The target was a HAD family acid phosphatase from Bacillales, possibly a single domain of it, and the binder was a nanobody of 119 residues. Every structure and binding effect described here came from computation, not from experiment.

Target sequence: KNKRKHKYASALDLEETVLDNSPYQGYASRHNKSFPEGWHEWVQAAKAKPVYGAKEFLKYADKKGVDIYYISERDKEKDLKATHKNLKQQGIPEAKKSHILLKGKDDKSKESGRQIVQKDHKLVMLFGDHLLDCT

Starting nanobody: QVQLVESGGGLVQPGGSLRLSCAASGSISGFVLLGWYRQAPGEQRESVASMLLYRQTNYADSVKGRFTISRDNAKNTVALQMNSLKPEDTAVYYCHAGRVTDEELYEYWGQGTQVTVSS

Predicted starting complex, target first:
């Protein structure tokens, strides 16, 4: 219940850590495109698969009680709905919108997402049975 | 069952560099935990550098800016580049790898390689 609010959280990069965007990379290469050409369309398709082994690990971490937040340079105003859909469809744990921290208009980098998490949590990395301090 | 074998340790002067390598007997694809630990005589083993989910790295404060962890999935190796070495870095360095299969965490350790930083 509410007593299960965790003091510790992990803030994980989304791209190439949780979601595999290699199909976009292949598309861009084949069509002589460079980021961000076609990126928004790829994100909106919500078809990225989890990076190999990531889903299994994230489910393990969730079971161990670590709060998980996903951070990305994706556009908050344009891409949150599709990103949420993508994560939910792939069965990624703790994928509610409040745990998906994208880059808003006023944000300078992914550090804004980490700072938001740090306001109410200590940032850690679950590594085996140990929590590593990630401050 | 995976075996990890470290190499690249040795004697080096303060300020020098070493590159440790850890060769796995099987594929490291799917190993979402990769790390280097060290243990000096009379001390507890400590985390030096870690890589979670292929790209998310963390370093002990004492080595930040001097050490870099990397992986090469094609060669099934993990490396630790150690620059600006100090006598305090003297220790046995251990390679560590882990993955989750069937909701269980499996972890593997190498036998260690000695690093000695001395004049």
């Amino acid at each position: 219940k509410n007593k299960r609010k965790h003091k510790y959280a992990s803030a994980l990069d989304l791209e190439e850590t949780v979601l595999d965007n290699s199909p976009y990379q292949g598309y861009a290469s084949r069509h002589n495109k460079s980021f961000p050409e076609g990126w928004h369309e790829w994100v909106q398709a919500a078809k990225a698969k989890p990076v190999y082994g990531a889903k299994e690990f994230l489910k393990y971490a969730d079971k161990k009680g670590v709060d998980i937040y996903y951070i990305s340079e994706r556009d908050k105003e344009k891409d949150l709905k599709a990103t949420h859909k993508n994560l939910k469809q792939q069965g990624i744990p703790e994928a509610k919108k409040s745990h998906i921290l994208l880059k808003g208009k006023d944000d300078k980098s992914k550090e804004s997402g980490r700072q938001i998490v740090q306001k109410d949590h200590k940032l850690v990395m679950l590594f085996g049975d140990h929590l590593l301090d990630c401050t | 069952q995976v075996q990890l074998v470290e190499s690249g340790g040795g004697l080096v002067q303060p300020g020098g560099s070493l590159r440790l390598s850890c060769a796995a007997s099987g594929s490291i694809s799917g190993f979402v935990l990769l790390g280097w630990y060290r243990q000096a005589p009379g001390e507890q083993r400590e985390s030096v550098a870690s890589m979670l989910l292929y790209r998310q790295t963390n370093y002990a404060d004492s080595v930040k800016g001097r050490f870099t962890i990397s992986r090469d999935n094609a060669k099934n190796t993990v490396a630790l580049q150690m620059n600006s070495l100090k006598p305090e870095d003297t220790a046995v360095y251990y390679c560590h790898a882990g993955r989750v299969t069937d909701e269980e965490l499996y972890e593997y350790w190498g036998q260690g390689t000695q690093v000695t930083v001395s004049s």

Residues are numbered sequentially along each chain, not by an antibody scheme. In the starting model, the binder's V32 and L33 in CDR1 and L52 and L53 in CDR2 gathered around the target's F57, with L33 and L52 also reaching its F127. The binder's Y54 and Q56 hydrogen-bonded to the target's backbone. In CDR3, V100 and L105 lay against the target's Y60, and E103 formed a salt bridge with its K63. Each trial altered the parent sequence, meaning the best design up to that point.

The first trial, L105D, was predicted to make a far poorer binder than the parent sequence. This CDR3 leucine had rested on the target's Y60 and G128, and with aspartate no reliable pose emerged. A carboxylate was probably a poor replacement for a nonpolar contact, especially near the target's acidic D129.

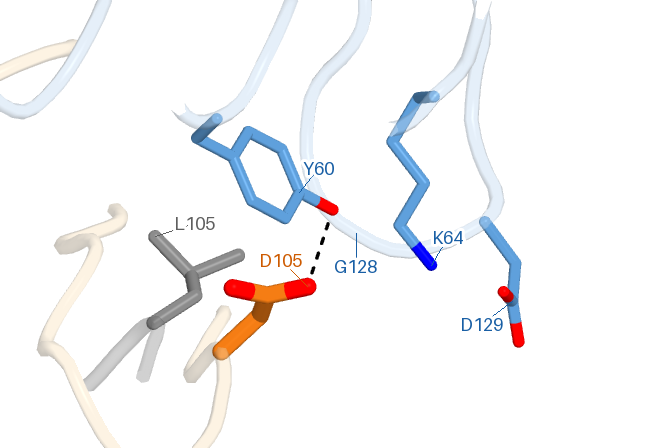
L105D near the target's Y60, G128 and D129, with the old side chain gray, the new one orange and target residues blue. These views use one predicted model apiece and draw its polar contacts as dashes; the text follows the consensus of the predictions, so the two can differ.

The binder bearing N58L/L105W was modelled to engage the target much less tightly than the parent sequence. In CDR2, L58 still met the target's M125, while W105 traded the target's G128 for F57. The pose shifted: the binder's E107 gained a hydrogen bond to the target's Y60, but its S50 and H96 left F127 and its L52 left M125. The bulky indole may have displaced the binder, though neither substitution was tested alone.

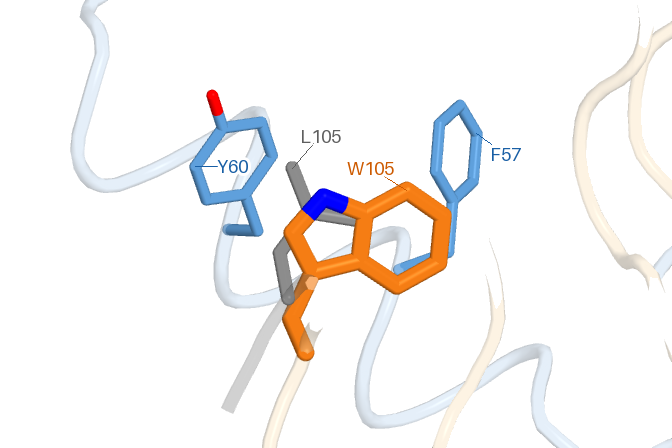
L105W with the target's F57 and Y60, the old binder overlaid on the new pose.

For L33F/L53Q, the computed verdict was strongly unfavorable. Both leucines had touched the target's F57, with L33 also meeting F127 and L53 meeting T17 and A54. The variant could not be placed with confidence. Either a rigid ring or a polar amide could have upset this largely nonpolar cluster.

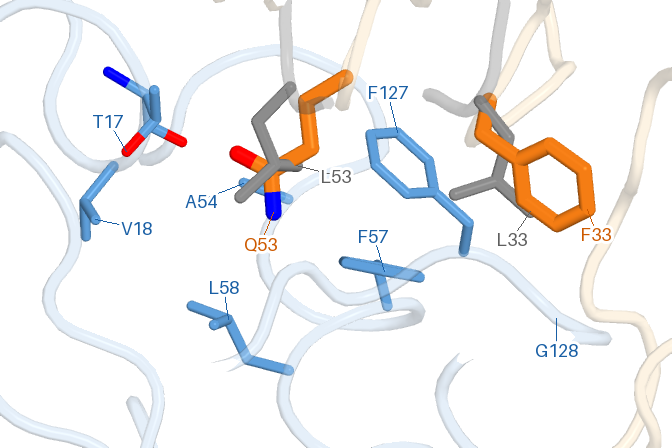
L33F and L53Q among the target's T17, A54, F57 and F127.

The predicted effect of R55N/L105I was much weaker binding. In CDR2, position 55 exchanged its contact with the target's E16 for a hydrogen bond to T17, while I105 kept the target's Y60 but lost G128. Removing a positive charge beside a glutamate, or branching the side chain differently at 105, might each have been costly.

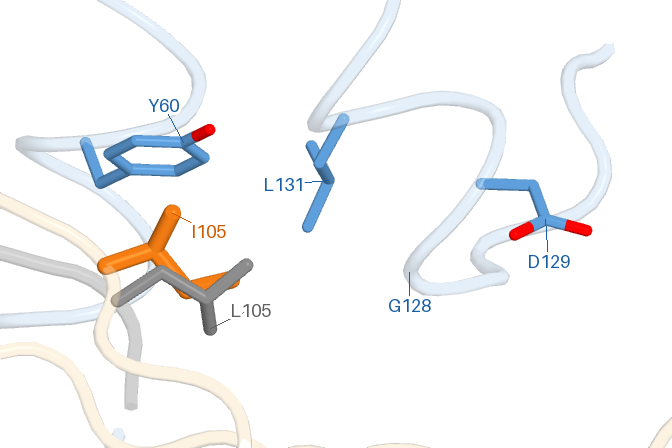
L105I near the target's Y60, G128 and D129.

The L33M variant's predicted affinity rose above that of the parent sequence. Methionine touched the same target residues as leucine, F57 and F127, while the binder's N58 gained the target's C134 and its L105 gained D129. A flexible, unbranched side chain may have fitted the two rings more comfortably and let the rest of the interface settle. L33M was carried forward.

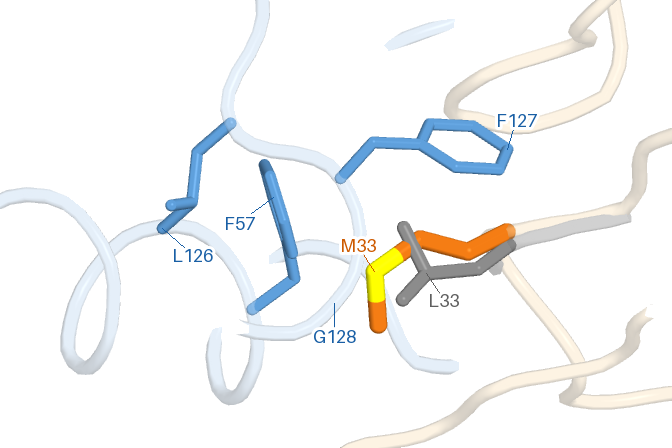
L33M with the target's F57 and F127.

With S29R/L105M in place, the binder was expected to bind far worse. In CDR1, R29 turned a glancing contact with the target's Y52 into a fuller one. M105 kept the target's Y60 but moved from G128 and D129 to F57. The binder's L52 also lost M125 and F127, and its N58 lost C134, losses that probably outweighed the gains.

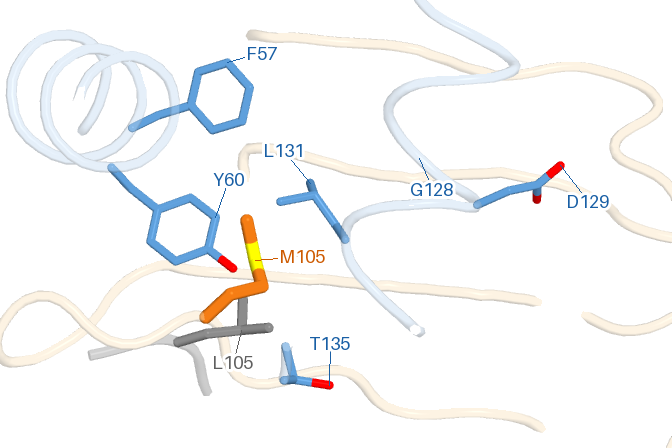
L105M near the target's F57, Y60, G128 and D129.

Against the parent sequence, G30D/L105Y was predicted to leave a much poorer binder. G30 in CDR1 had only grazed the target's Y52, L105 had covered Y60, G128 and D129, and the variant found no dependable pose. Every replacement of L105 had now accompanied a large setback, although only aspartate had been tried by itself.

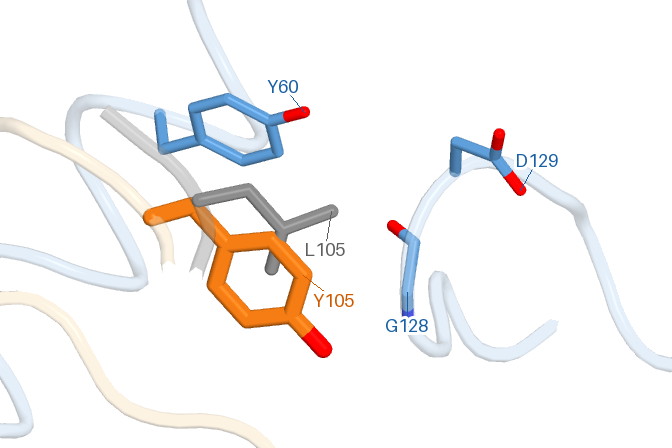
L105Y laid onto the earlier pose, near the target's Y60, G128 and D129.

The binder carrying G30H/S50G was predicted to hold the target far less tightly. H30 leaned on the target's Y52, but glycine in CDR2 retained only a trace of serine's contact with F127. New contacts elsewhere, including a hydrogen bond from the binder's framework Y37 to the F127 backbone, did not compensate. Adding or removing a glycine changes backbone freedom, so either substitution could have been responsible.

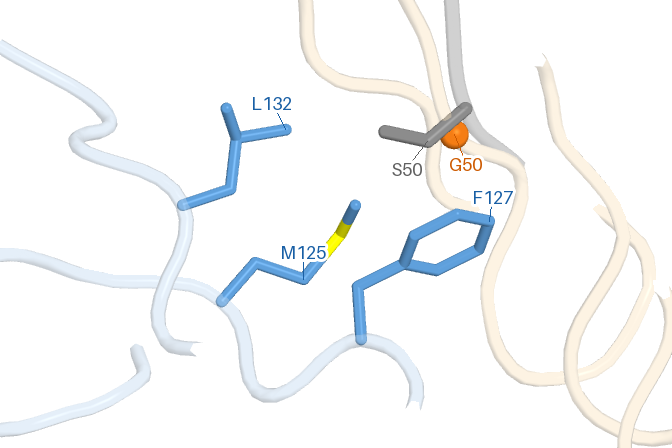
S50G near the target's M125, F127 and L132.

For R55F, the modelled verdict was unfavorable. Phenylalanine kept arginine's contact with the target's E16 and added T17, so it touched more yet fared worse. The positive charge beside E16 may have mattered, which would also fit the earlier asparagine variant.

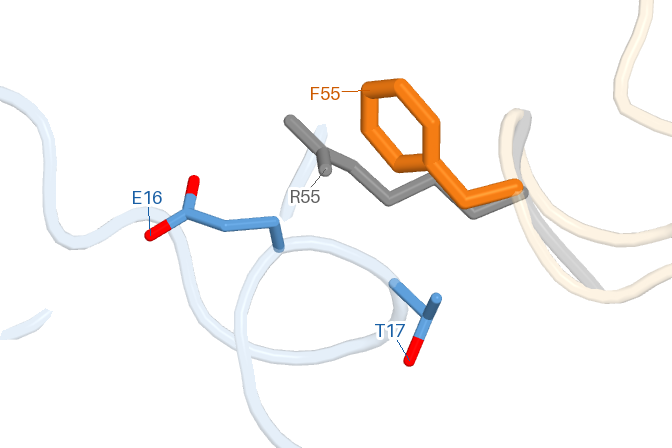
R55F beside the target's E16 and T17.

S50M/L53T was expected to make binding much weaker. The binder's S50 had sat against the target's F127 and its L53 against T17, A54 and F57, but the variant had no trustworthy placement. Methionine may have crowded the first site, or threonine underfilled the second.

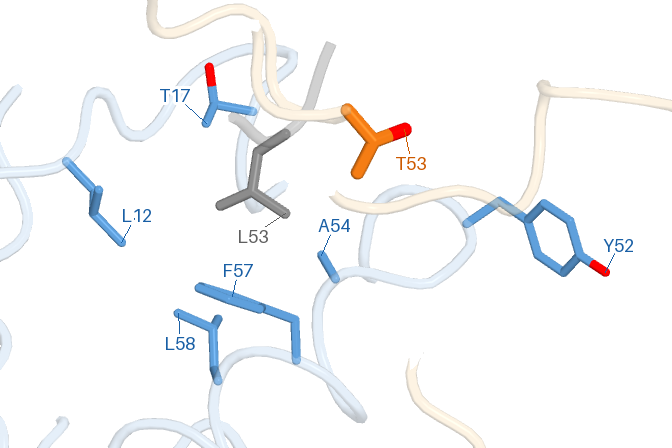
L53T laid onto the earlier pose, among the target's T17, A54 and F57.

The L53K variant's computed affinity sank far below that of the parent sequence. Again no convincing pose was found, this time through a change at 53 alone. The pocket formed by the target's T17, A54 and F57 offered no acidic partner, so burying a lysine there was probably expensive.

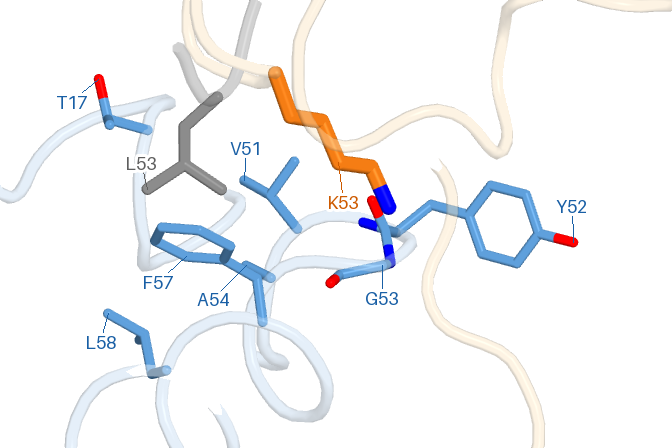
L53K laid onto the earlier pose, among the target's T17, A54 and F57.

With Y54R, the binder was predicted to bind much worse. Tyrosine had lain against the target's V51 and Y52 and hydrogen-bonded to the Y52 backbone. Arginine kept V51 and formed a salt bridge with E16, but gave up Y52, while the binder's L52, N58 and L105 each lost a contact. An ion pair apparently could not replace a ring that helped seat CDR2.

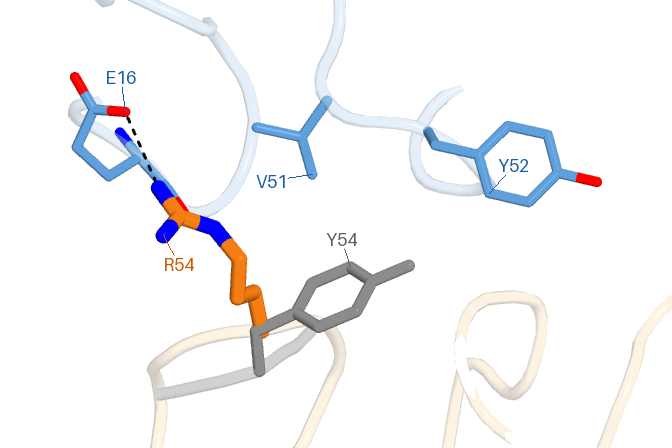
Y54R with the target's E16, V51 and Y52.

Relative to the parent sequence, L34S/M51N was modelled as a far poorer binder. These CDR1 and CDR2 positions only brushed the target's F127, before and after, so the contacts did not explain the result. Such residues usually face the nanobody's core, where polar replacements might have loosened the loops' support.

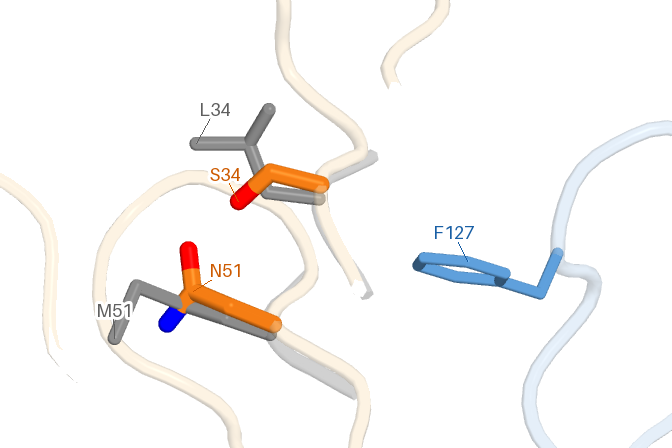
L34S and M51N near the target's F127.

The binder bearing S29H/N58R was predicted to engage the target more tightly than the parent sequence. H29 rested on the target's Y52, which serine had scarcely reached. R58 kept the target's M125 and C134, added L132 and hydrogen-bonded to the D133 backbone. Arginine's long stem and polar tip plausibly suited this mixed surface, but the credit could not be divided between the substitutions. Both joined the parent sequence.

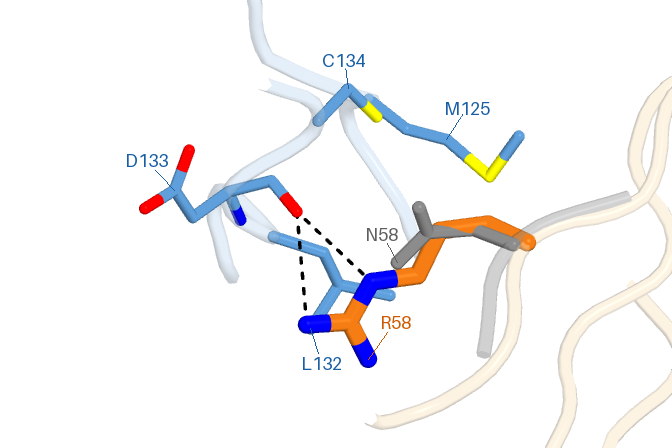
N58R with the target's M125, L132, D133 and C134.

For Y54L, the predicted verdict was unfavorable. Leucine lost the target's Y52, including the backbone hydrogen bond, and only skimmed V51. Some contacts appeared elsewhere, but the binder's D102 also came near the target's like-charged E56. Together with Y54R, this suggested that the site needed tyrosine's combination of ring and hydrogen bonding.

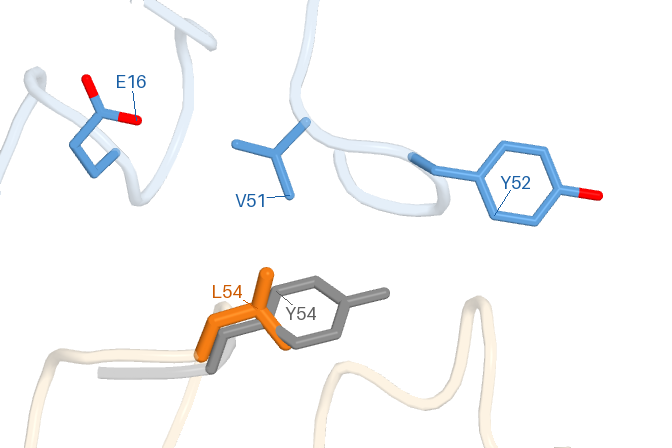
Y54L near the target's E16, V51 and Y52.

The expected effect of L53Y was a large weakening of binding. Tyrosine kept the target's T17, A54 and F57, added V51 and G53, and hydrogen-bonded to the T17 backbone. However, the binder's neighboring Y54 lost V51 and its hydrogen bond to Y52, and its framework S47 left the target's L132. The larger ring seemed to gain contacts at its neighbor's expense, and a new salt bridge from the binder's E104 to K63 did not rescue it.

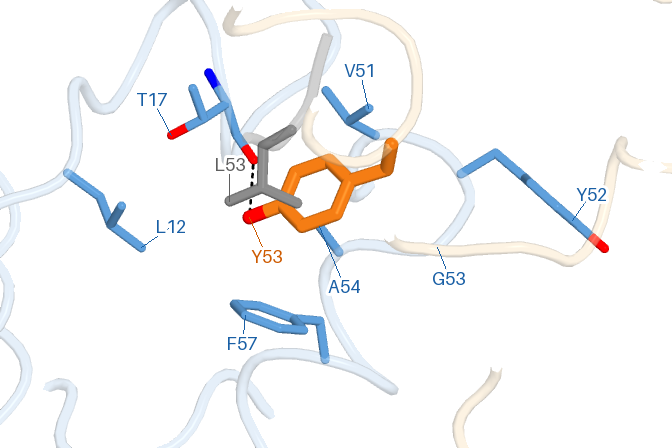
L53Y among the target's T17, V51, G53, A54 and F57.

The R58Y/E107D variant's modelled affinity fell below that of the parent sequence. Y58 kept the target's M125 and C134 but lost L132 and the hydrogen bond to D133, and the binder's L52 slipped off F127. In CDR3, the shorter D107 no longer sat near the target's like-charged D129, but any relief was apparently too small to offset those losses.

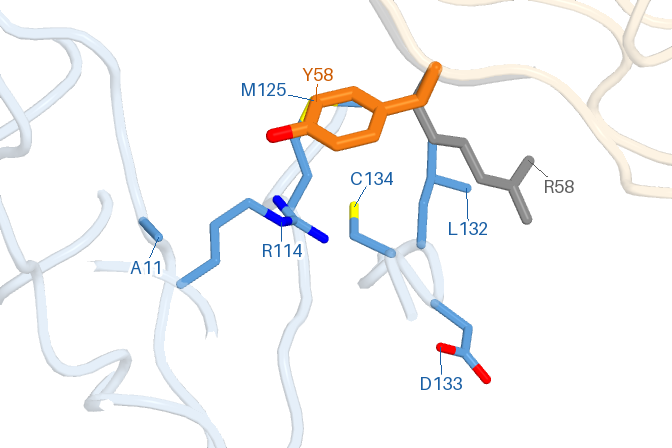
R58Y near the target's M125, L132, D133 and C134.

The best design overall therefore carried S29H/L33M/N58R. It had a confidently modelled interface and was predicted to bind far better than the starting nanobody.

Final sequence: QVQLVESGGGLVQPGGSLRLSCAASGSIHGFVMLGWYRQAPGEQRESVASMLLYRQTRYADSVKGRFTISRDNAKNTVALQMNSLKPEDTAVYYCHAGRVTDEELYEYWGQGTQVTVSS

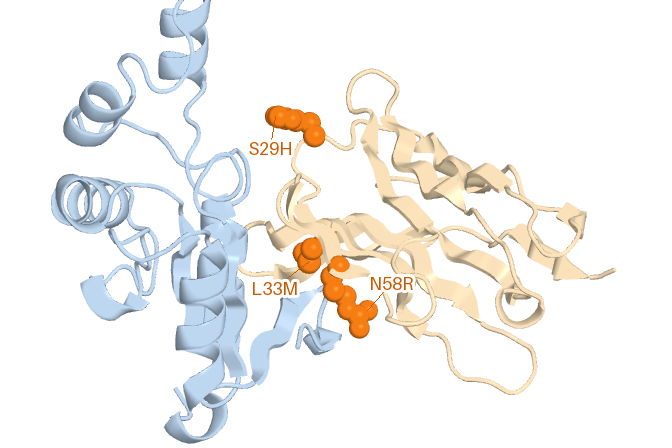
The final complex, with the target pale blue, the binder pale orange and the side chains that differ from the start as orange spheres.

Taken together, the predictions favored a close nonpolar fit around the target's F57, F127 and Y60, supplied by the binder's M33, L53 and L105 alongside the untested V32, L52 and V100. Around that center they favored tyrosine at binder position 54 for the target's V51 and Y52, and arginine at 55 beside its E16. Histidine at 29 and arginine at 58 were favored as a pair, reaching the target's Y52 and its stretch from L132 to C134. The predictions argued against charge at binder positions 53 and 105 and a bulky ring at 53 and, less directly, against other changes at 30, 34, 50, 51 and 105. Added contacts were no guarantee of better predicted binding, particularly when they came at the cost of the hold on the target's F127 or Y52.